# Fitting a helical minibinder to a charged face of YedF

How does a small protein hold on to a surface where acidic and basic side chains alternate with polar groups and exposed backbone? Water already suits such a surface, so each contact has to repay the cost of displacing it. This is the problem that the sulfurtransferase-like selenium metabolism protein YedF, from Marinilabiliaceae, poses to an 82-residue minibinder. All structures and outcomes here are predicted rather than measured, and real binding may differ.

Target: MHTVDTKGHLCPEPLIMARNAMKEVKEGEKMLVISDNETSYQNLMSFLSDLGANPVADQKEGQYFIEITKPAETSSGKEGNPEAYCNIPHNMPEDSNYVVVARGANMGEGDEELGSLLIRGYFNALKGMDNLPTHIIMYNGGVKLALKDTDTSESLAELEDKGVSIIVCGTCIDYYQIKEKVSVGRISNMYQIATKLAEAGHVVYL

Starting binder: GPLSLRERIRERRQEILKRRLYRKSYRILDILDEKAERAIARAKRAGASKKQQNAMRAANNRFLRALDRKFVAETAARVAKV

On the binder's first helix, Tyr22 and Tyr26 rest against target Lys179, while Leu29, Asp30 and Asp33 gather around target Arg186. On its second helix, Lys50, Arg57, Asn61 and Arg65 face a polar stretch running from target Asp95 and Asn131 to Glu160. Every substitution is in the binder, and each mutant is compared with the working design, the best so far.

## The contacts around target Arg186 and Asn131

Problem: What follows from L29I and R45K in the first helix, with N54G in the second?

Solution: The mutant ranks lower and is set aside. Binder Ile29 lies against target Arg186 as leucine does, and positions 45 and 54 make little contact before or after. Binder Tyr22 gains packing with target Glu180, but binder Lys50 loses its hydrogen bond to the backbone of target Leu132. Glycine may also loosen the second helix.

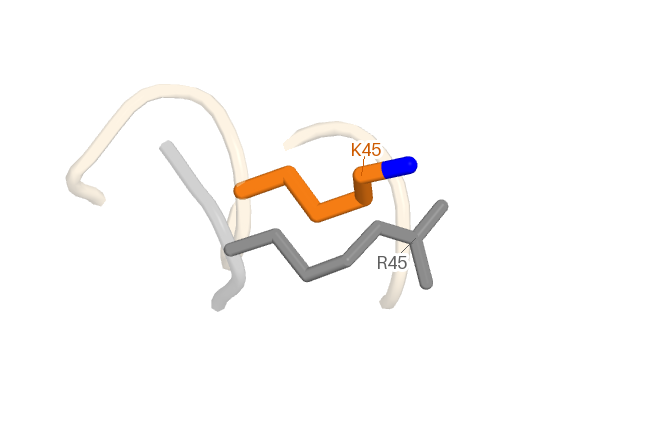
R45K is shown with no target residue near enough to draw; in the close-ups, old side chains are gray, new ones orange and target residues blue. These views use one predicted model apiece and draw its polar contacts as dashes; the discussion ignores those that don't recur across predictions.

Problem: Does K50R, alone in the second helix, make a difference?

Solution: It scores about level, so lysine stays. Arginine keeps the hydrogen bond to target Asn131 and adds a salt bridge to target Asp95, but gives up the bond to target Leu132. Gain and loss plausibly cancel.

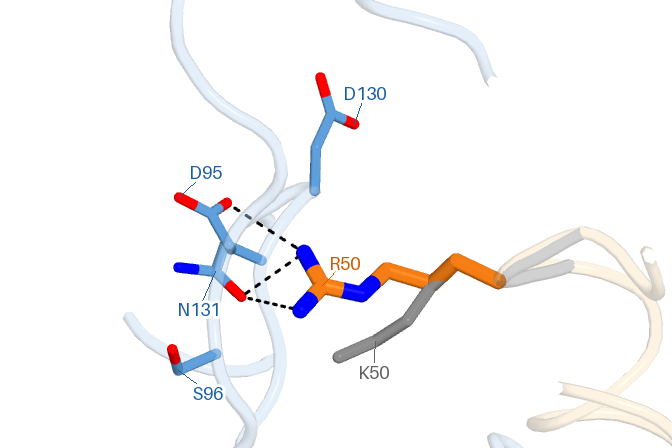
K50R is shown near target Asp95, Ser96, Asp130 and Asn131, with the old binder laid onto the new pose.

Problem: How about K50Q, joined by I31K and E34R in the first helix?

Solution: Predicted affinity is about unchanged, and the working design stands. Binder Gln50 trades the lysine's contacts for a graze of target Asn97, and binder Arg34 lacks the glutamate's hydrogen bond to target Gln192. Position 31 has no steady partner either way. The lost bonds seem dispensable, unless new packing of binder Leu64 against target Arg186 compensates.

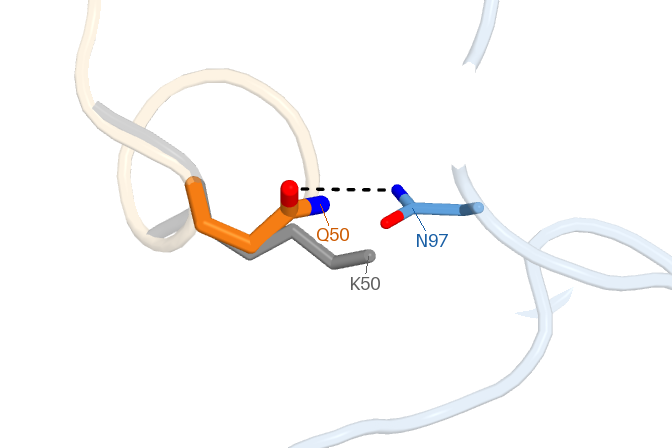
K50Q appears beside target Asn97, with the old binder laid onto the new pose.

## The patch around target Glu160 and Gly163

Problem: What do R57A and A58P do in the second helix?

Solution: They are expected to reduce affinity sharply, and no reliable placement on the target emerges. In the working design, Arg57 lies across target Thr134 and Gly163, and binder Ala58 skims the same patch. Alanine lacks arginine's reach, and proline cannot donate a helical backbone hydrogen bond, so either could be responsible.

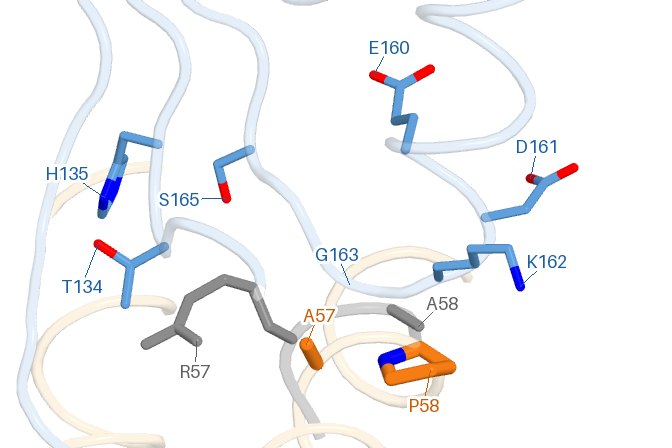
R57A and A58P are laid onto the earlier pose, near target Thr134, Glu160 and Gly163.

Problem: Where does a mutant with L29M and D33S in the first helix and R65Y in the second land?

Solution: It scores far below the working design, and its position on the target is uncertain. Binder Asp33 normally pairs with target Arg186 and Lys196, while binder Arg65 pairs with target Glu160 and bonds to the backbone of target Ser183. Neutral replacements cannot form those salt bridges, which may weaken the hold of both helices at once.

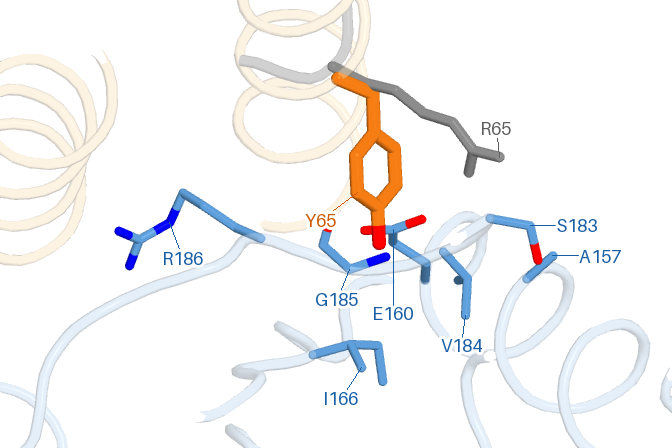
R65Y is laid onto the earlier pose, near target Glu160, Ser183 and Arg186.

Problem: And if R65Y comes with R45W and R57K instead?

Solution: This mutant also ranks far lower, with no trustworthy arrangement to inspect. Binder Arg45 has no steady contact to lose, whereas lysine at 57 may not reproduce arginine's packing. Both mutants carrying R65Y fare badly, which suggests that the charge facing target Glu160 matters, though neither tests it alone.

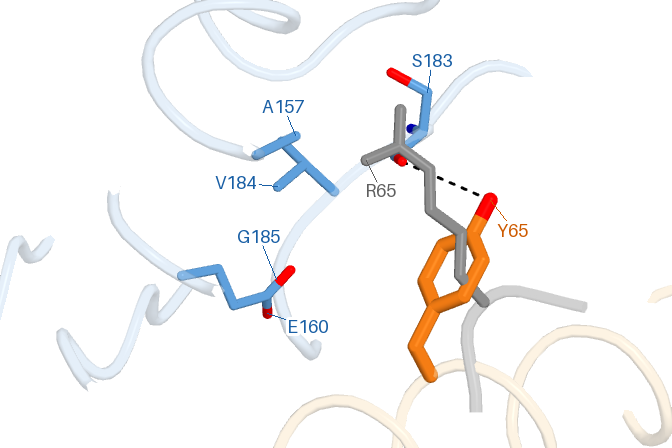
R65Y is shown with target Ala157, Glu160, Ser183, Val184 and Gly185.

## The target strand from Arg186 to Ser188 and its surroundings

Problem: What does L29T do by itself in the first helix?

Solution: It is expected to enhance affinity and enters the working design. Leucine packs against target Arg186, whereas the smaller, more polar threonine only brushes it and target Ile187. Meanwhile target Ser165 gains packing from binder Arg57 and loses a hydrogen bond from binder Asn61. The benefit belongs to L29T, but these contacts do not explain it.

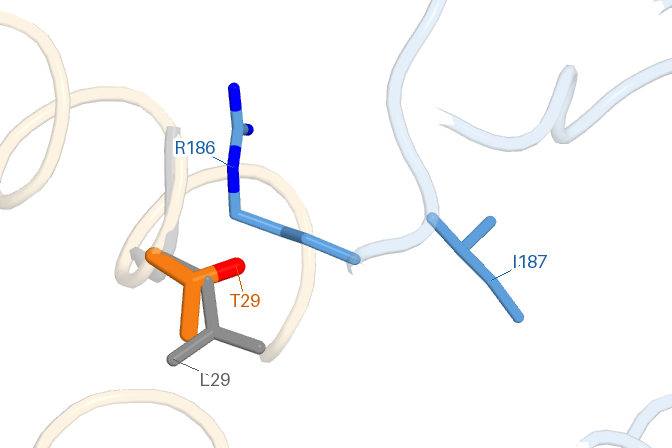
L29T is shown beside target Arg186 and Ile187, with the old binder laid onto the new pose.

Problem: How do I31K and K50R fare alongside L64F in the second helix?

Solution: The mutant ranks higher, and all three are carried forward. Binder Phe64 packs against target Arg186, which leucine hardly reaches. Binder Arg50 again swaps the bond to target Leu132 for a salt bridge to target Asp95, binder Asp33 regains its bridge to target Lys196, and position 31 stays unpartnered. An aromatic face suits arginine's flat, charged tip, making L64F an appealing explanation, but it is not isolated.

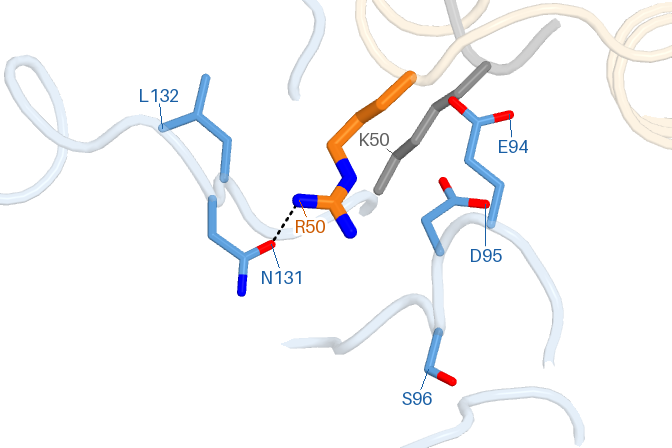
K50R is shown among target Glu94, Asp95, Ser96, Asn131 and Leu132.

Problem: What comes of A48Y in the connecting loop, with R57T in the second helix?

Solution: The pair is expected to hurt and is dropped. Position 48 finds no steady partner. Binder Thr57 still meets target Gly163 but not Thr134 or Ser165, probably because it is too short. Binder Asp30 also loses its contacts with target Arg186 and Gln192, and new polar contacts from binder Arg19 and Glu37 apparently fail to make up the difference.

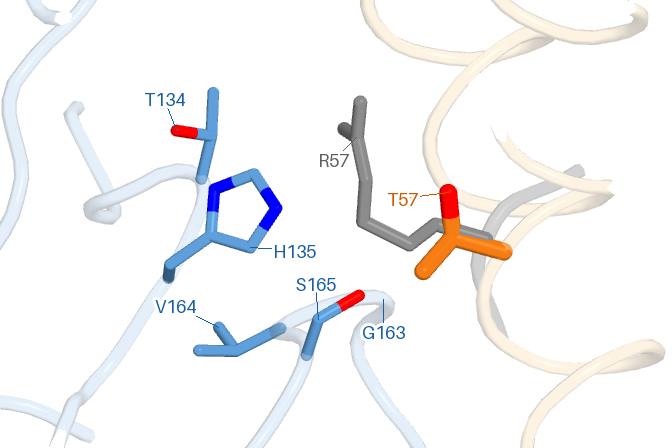
R57T faces target Thr134, His135, Gly163, Val164 and Ser165.

Problem: What happens with D30I and A39E, both in the first helix?

Solution: This mutant scores above the working design and replaces it. Binder Ile30 gives up aspartate's salt bridge to target Arg186 and hydrogen bond to target Ser188, and nestles against target Ser188, Asn189 and Gln192. Position 39 has no steady contact. The binder shifts, bonding its Tyr26 to target Asp174 and its Glu37 to target His135, while its Arg57 leaves target Ser165. Isoleucine may be cheaper to bury than a carboxylate, though the gain belongs to the pair.

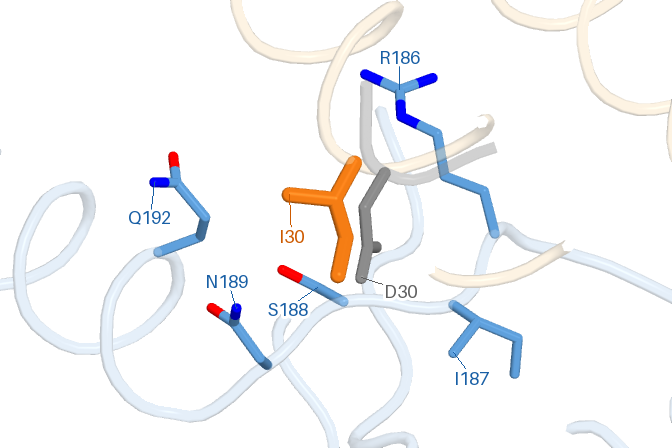
D30I is shown against target Arg186, Ile187, Ser188, Asn189 and Gln192.

## Along the first helix and around the turn

Problem: How does the binder respond to D33Y, A46G and R50K?

Solution: Predicted affinity falls steeply, and the binder docks differently. Its Tyr33 lies against target Glu13 and Ile16, in place of aspartate's bridges to target Arg186 and Lys196. The backbone hydrogen bond from binder Ala46 to target Cys11 disappears, and position 50 leaves target Asn131 for Glu24. A lost charge and a more flexible helix end could both contribute.

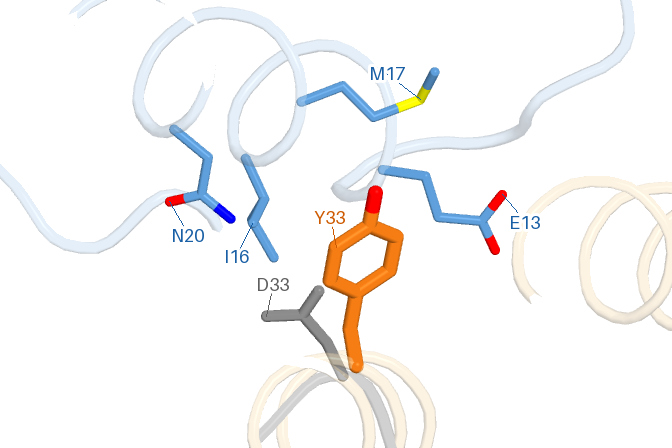
D33Y is shown with target Glu13, Ile16, Met17 and Asn20, with the old binder laid onto the new pose.

Problem: What about R45H and A46N at the end of the first helix, together with F64W?

Solution: The mutant ranks far lower. Binder Trp64 still covers target Arg186, but binder Asn46 lacks the backbone bond to target Cys11, and binder His45 loses arginine's faint touch on target Cys86 and Asn87. Binder Asn61 also lets go of target Ser165. Alanine favors helices and may hold the backbone in place, although both mutants that replace it carry other substitutions.

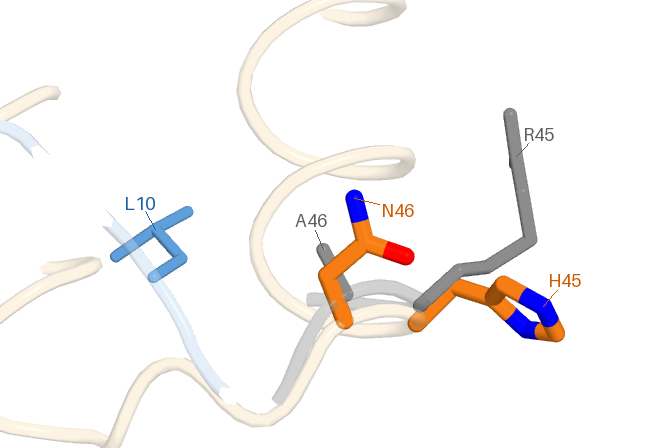
A46N and R45H are shown with target Leu10, with the old binder laid onto the new pose.

Problem: Do I30F and E34A, a helical turn apart, change the ranking?

Solution: They leave it about the same and are not kept. Binder Phe30 packs along target Ile187, Ser188 and Asn189. Binder Ala34 loses glutamate's hydrogen bond to target Gln192, which bonds instead to binder Asp33 and the Phe30 backbone. Binder Thr29, which packs against target Arg186 in the working design, slips off it. The exchange appears roughly even.

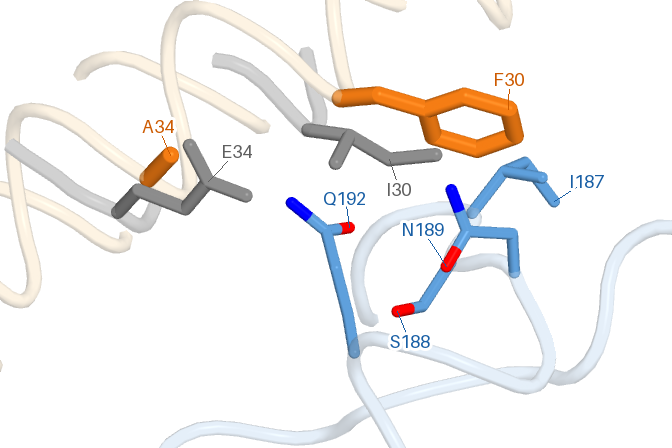
I30F and E34A are shown beside target Ile187, Ser188, Asn189 and Gln192.

Problem: What is the effect of E15F, early in the first helix?

Solution: It is expected to reduce affinity. Phenylalanine packs against target Gln177, which glutamate scarcely meets, while the distant bond between binder Asn61 and target Ser165 is lost. The local contact does not explain the result; perhaps the ring stays too exposed, or glutamate helps stabilize this arginine-rich helix.

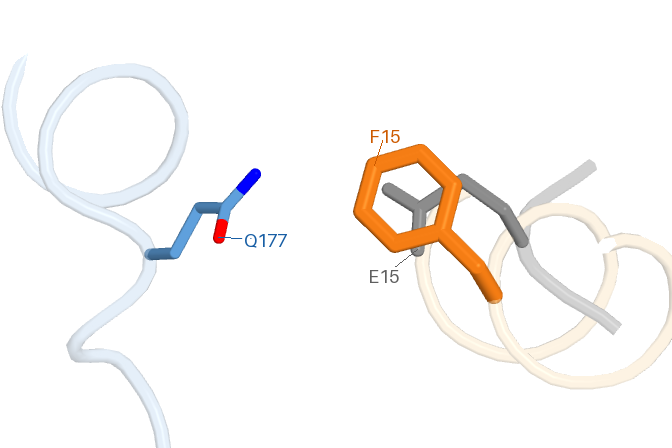
E15F is shown next to target Gln177.

Problem: Where do R42E and R50K, on either side of the turn, leave the binder?

Solution: It scores about even with the working design, which is retained. Position 42 has no steady target contact with either charge, and lysine at 50 bonds to target Asn131 just as arginine does.

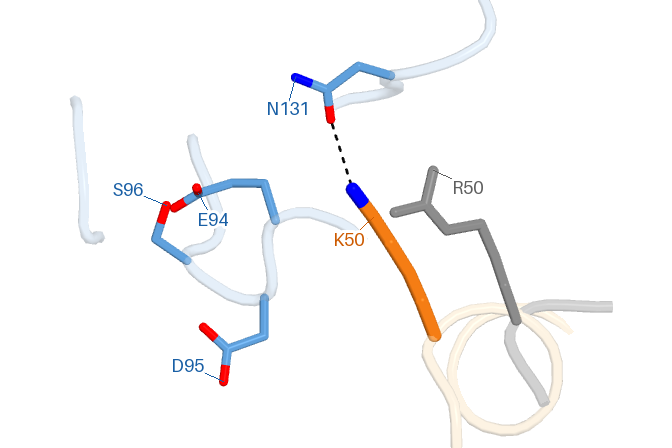
R50K is shown near target Glu94, Asp95, Ser96 and Asn131.

## The interface as a whole

The best design carries L29T, D30I, I31K, A39E, K50R and L64F. It ranks far higher than the start, and its interface is predicted with confidence.

Final binder: GPLSLRERIRERRQEILKRRLYRKSYRITIKLDEKAEREIARAKRAGASRKQQNAMRAANNRFFRALDRKFVAETAARVAKV

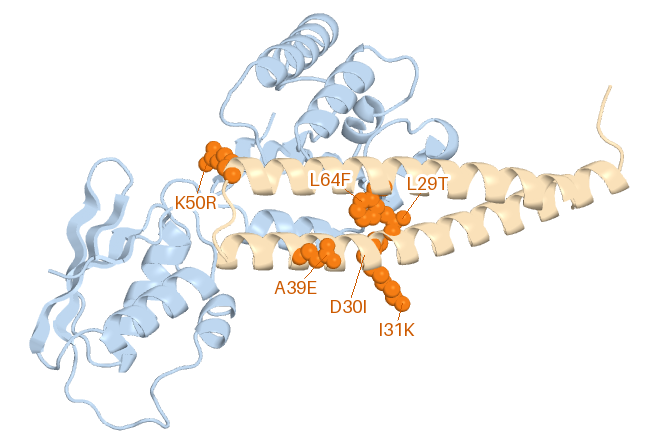
The final complex is shown with the target pale blue, the binder pale orange and side chains that differ from the start as orange spheres.

The predictions favor a binder that surrounds target Arg186. Acidic side chains at binder positions 33 and 37 pair with it and with target Lys196, while threonine at 29 and phenylalanine at 64 supply packing. Nearby, a hydrophobic side chain at 30 suits target Ser188 and Asn189. Binder Lys18, Tyr22, Tyr26 and Asp68 engage the target helix bearing Lys179 and Glu180.

On the second helix, the favored pattern is a long arginine at 57 across target Thr134 and Gly163, asparagine at 61 bonding to target backbone, and arginine at 65 facing target Glu160 and Asp161. Binder positions 31, 34, 42 and 50 appear more forgiving. The predictions argue against phenylalanine at 15 and, on the weaker evidence of combined substitutions, against neutralizing 33 or 65, shortening 57, replacing alanine at 46, or putting glycine or proline into the helices.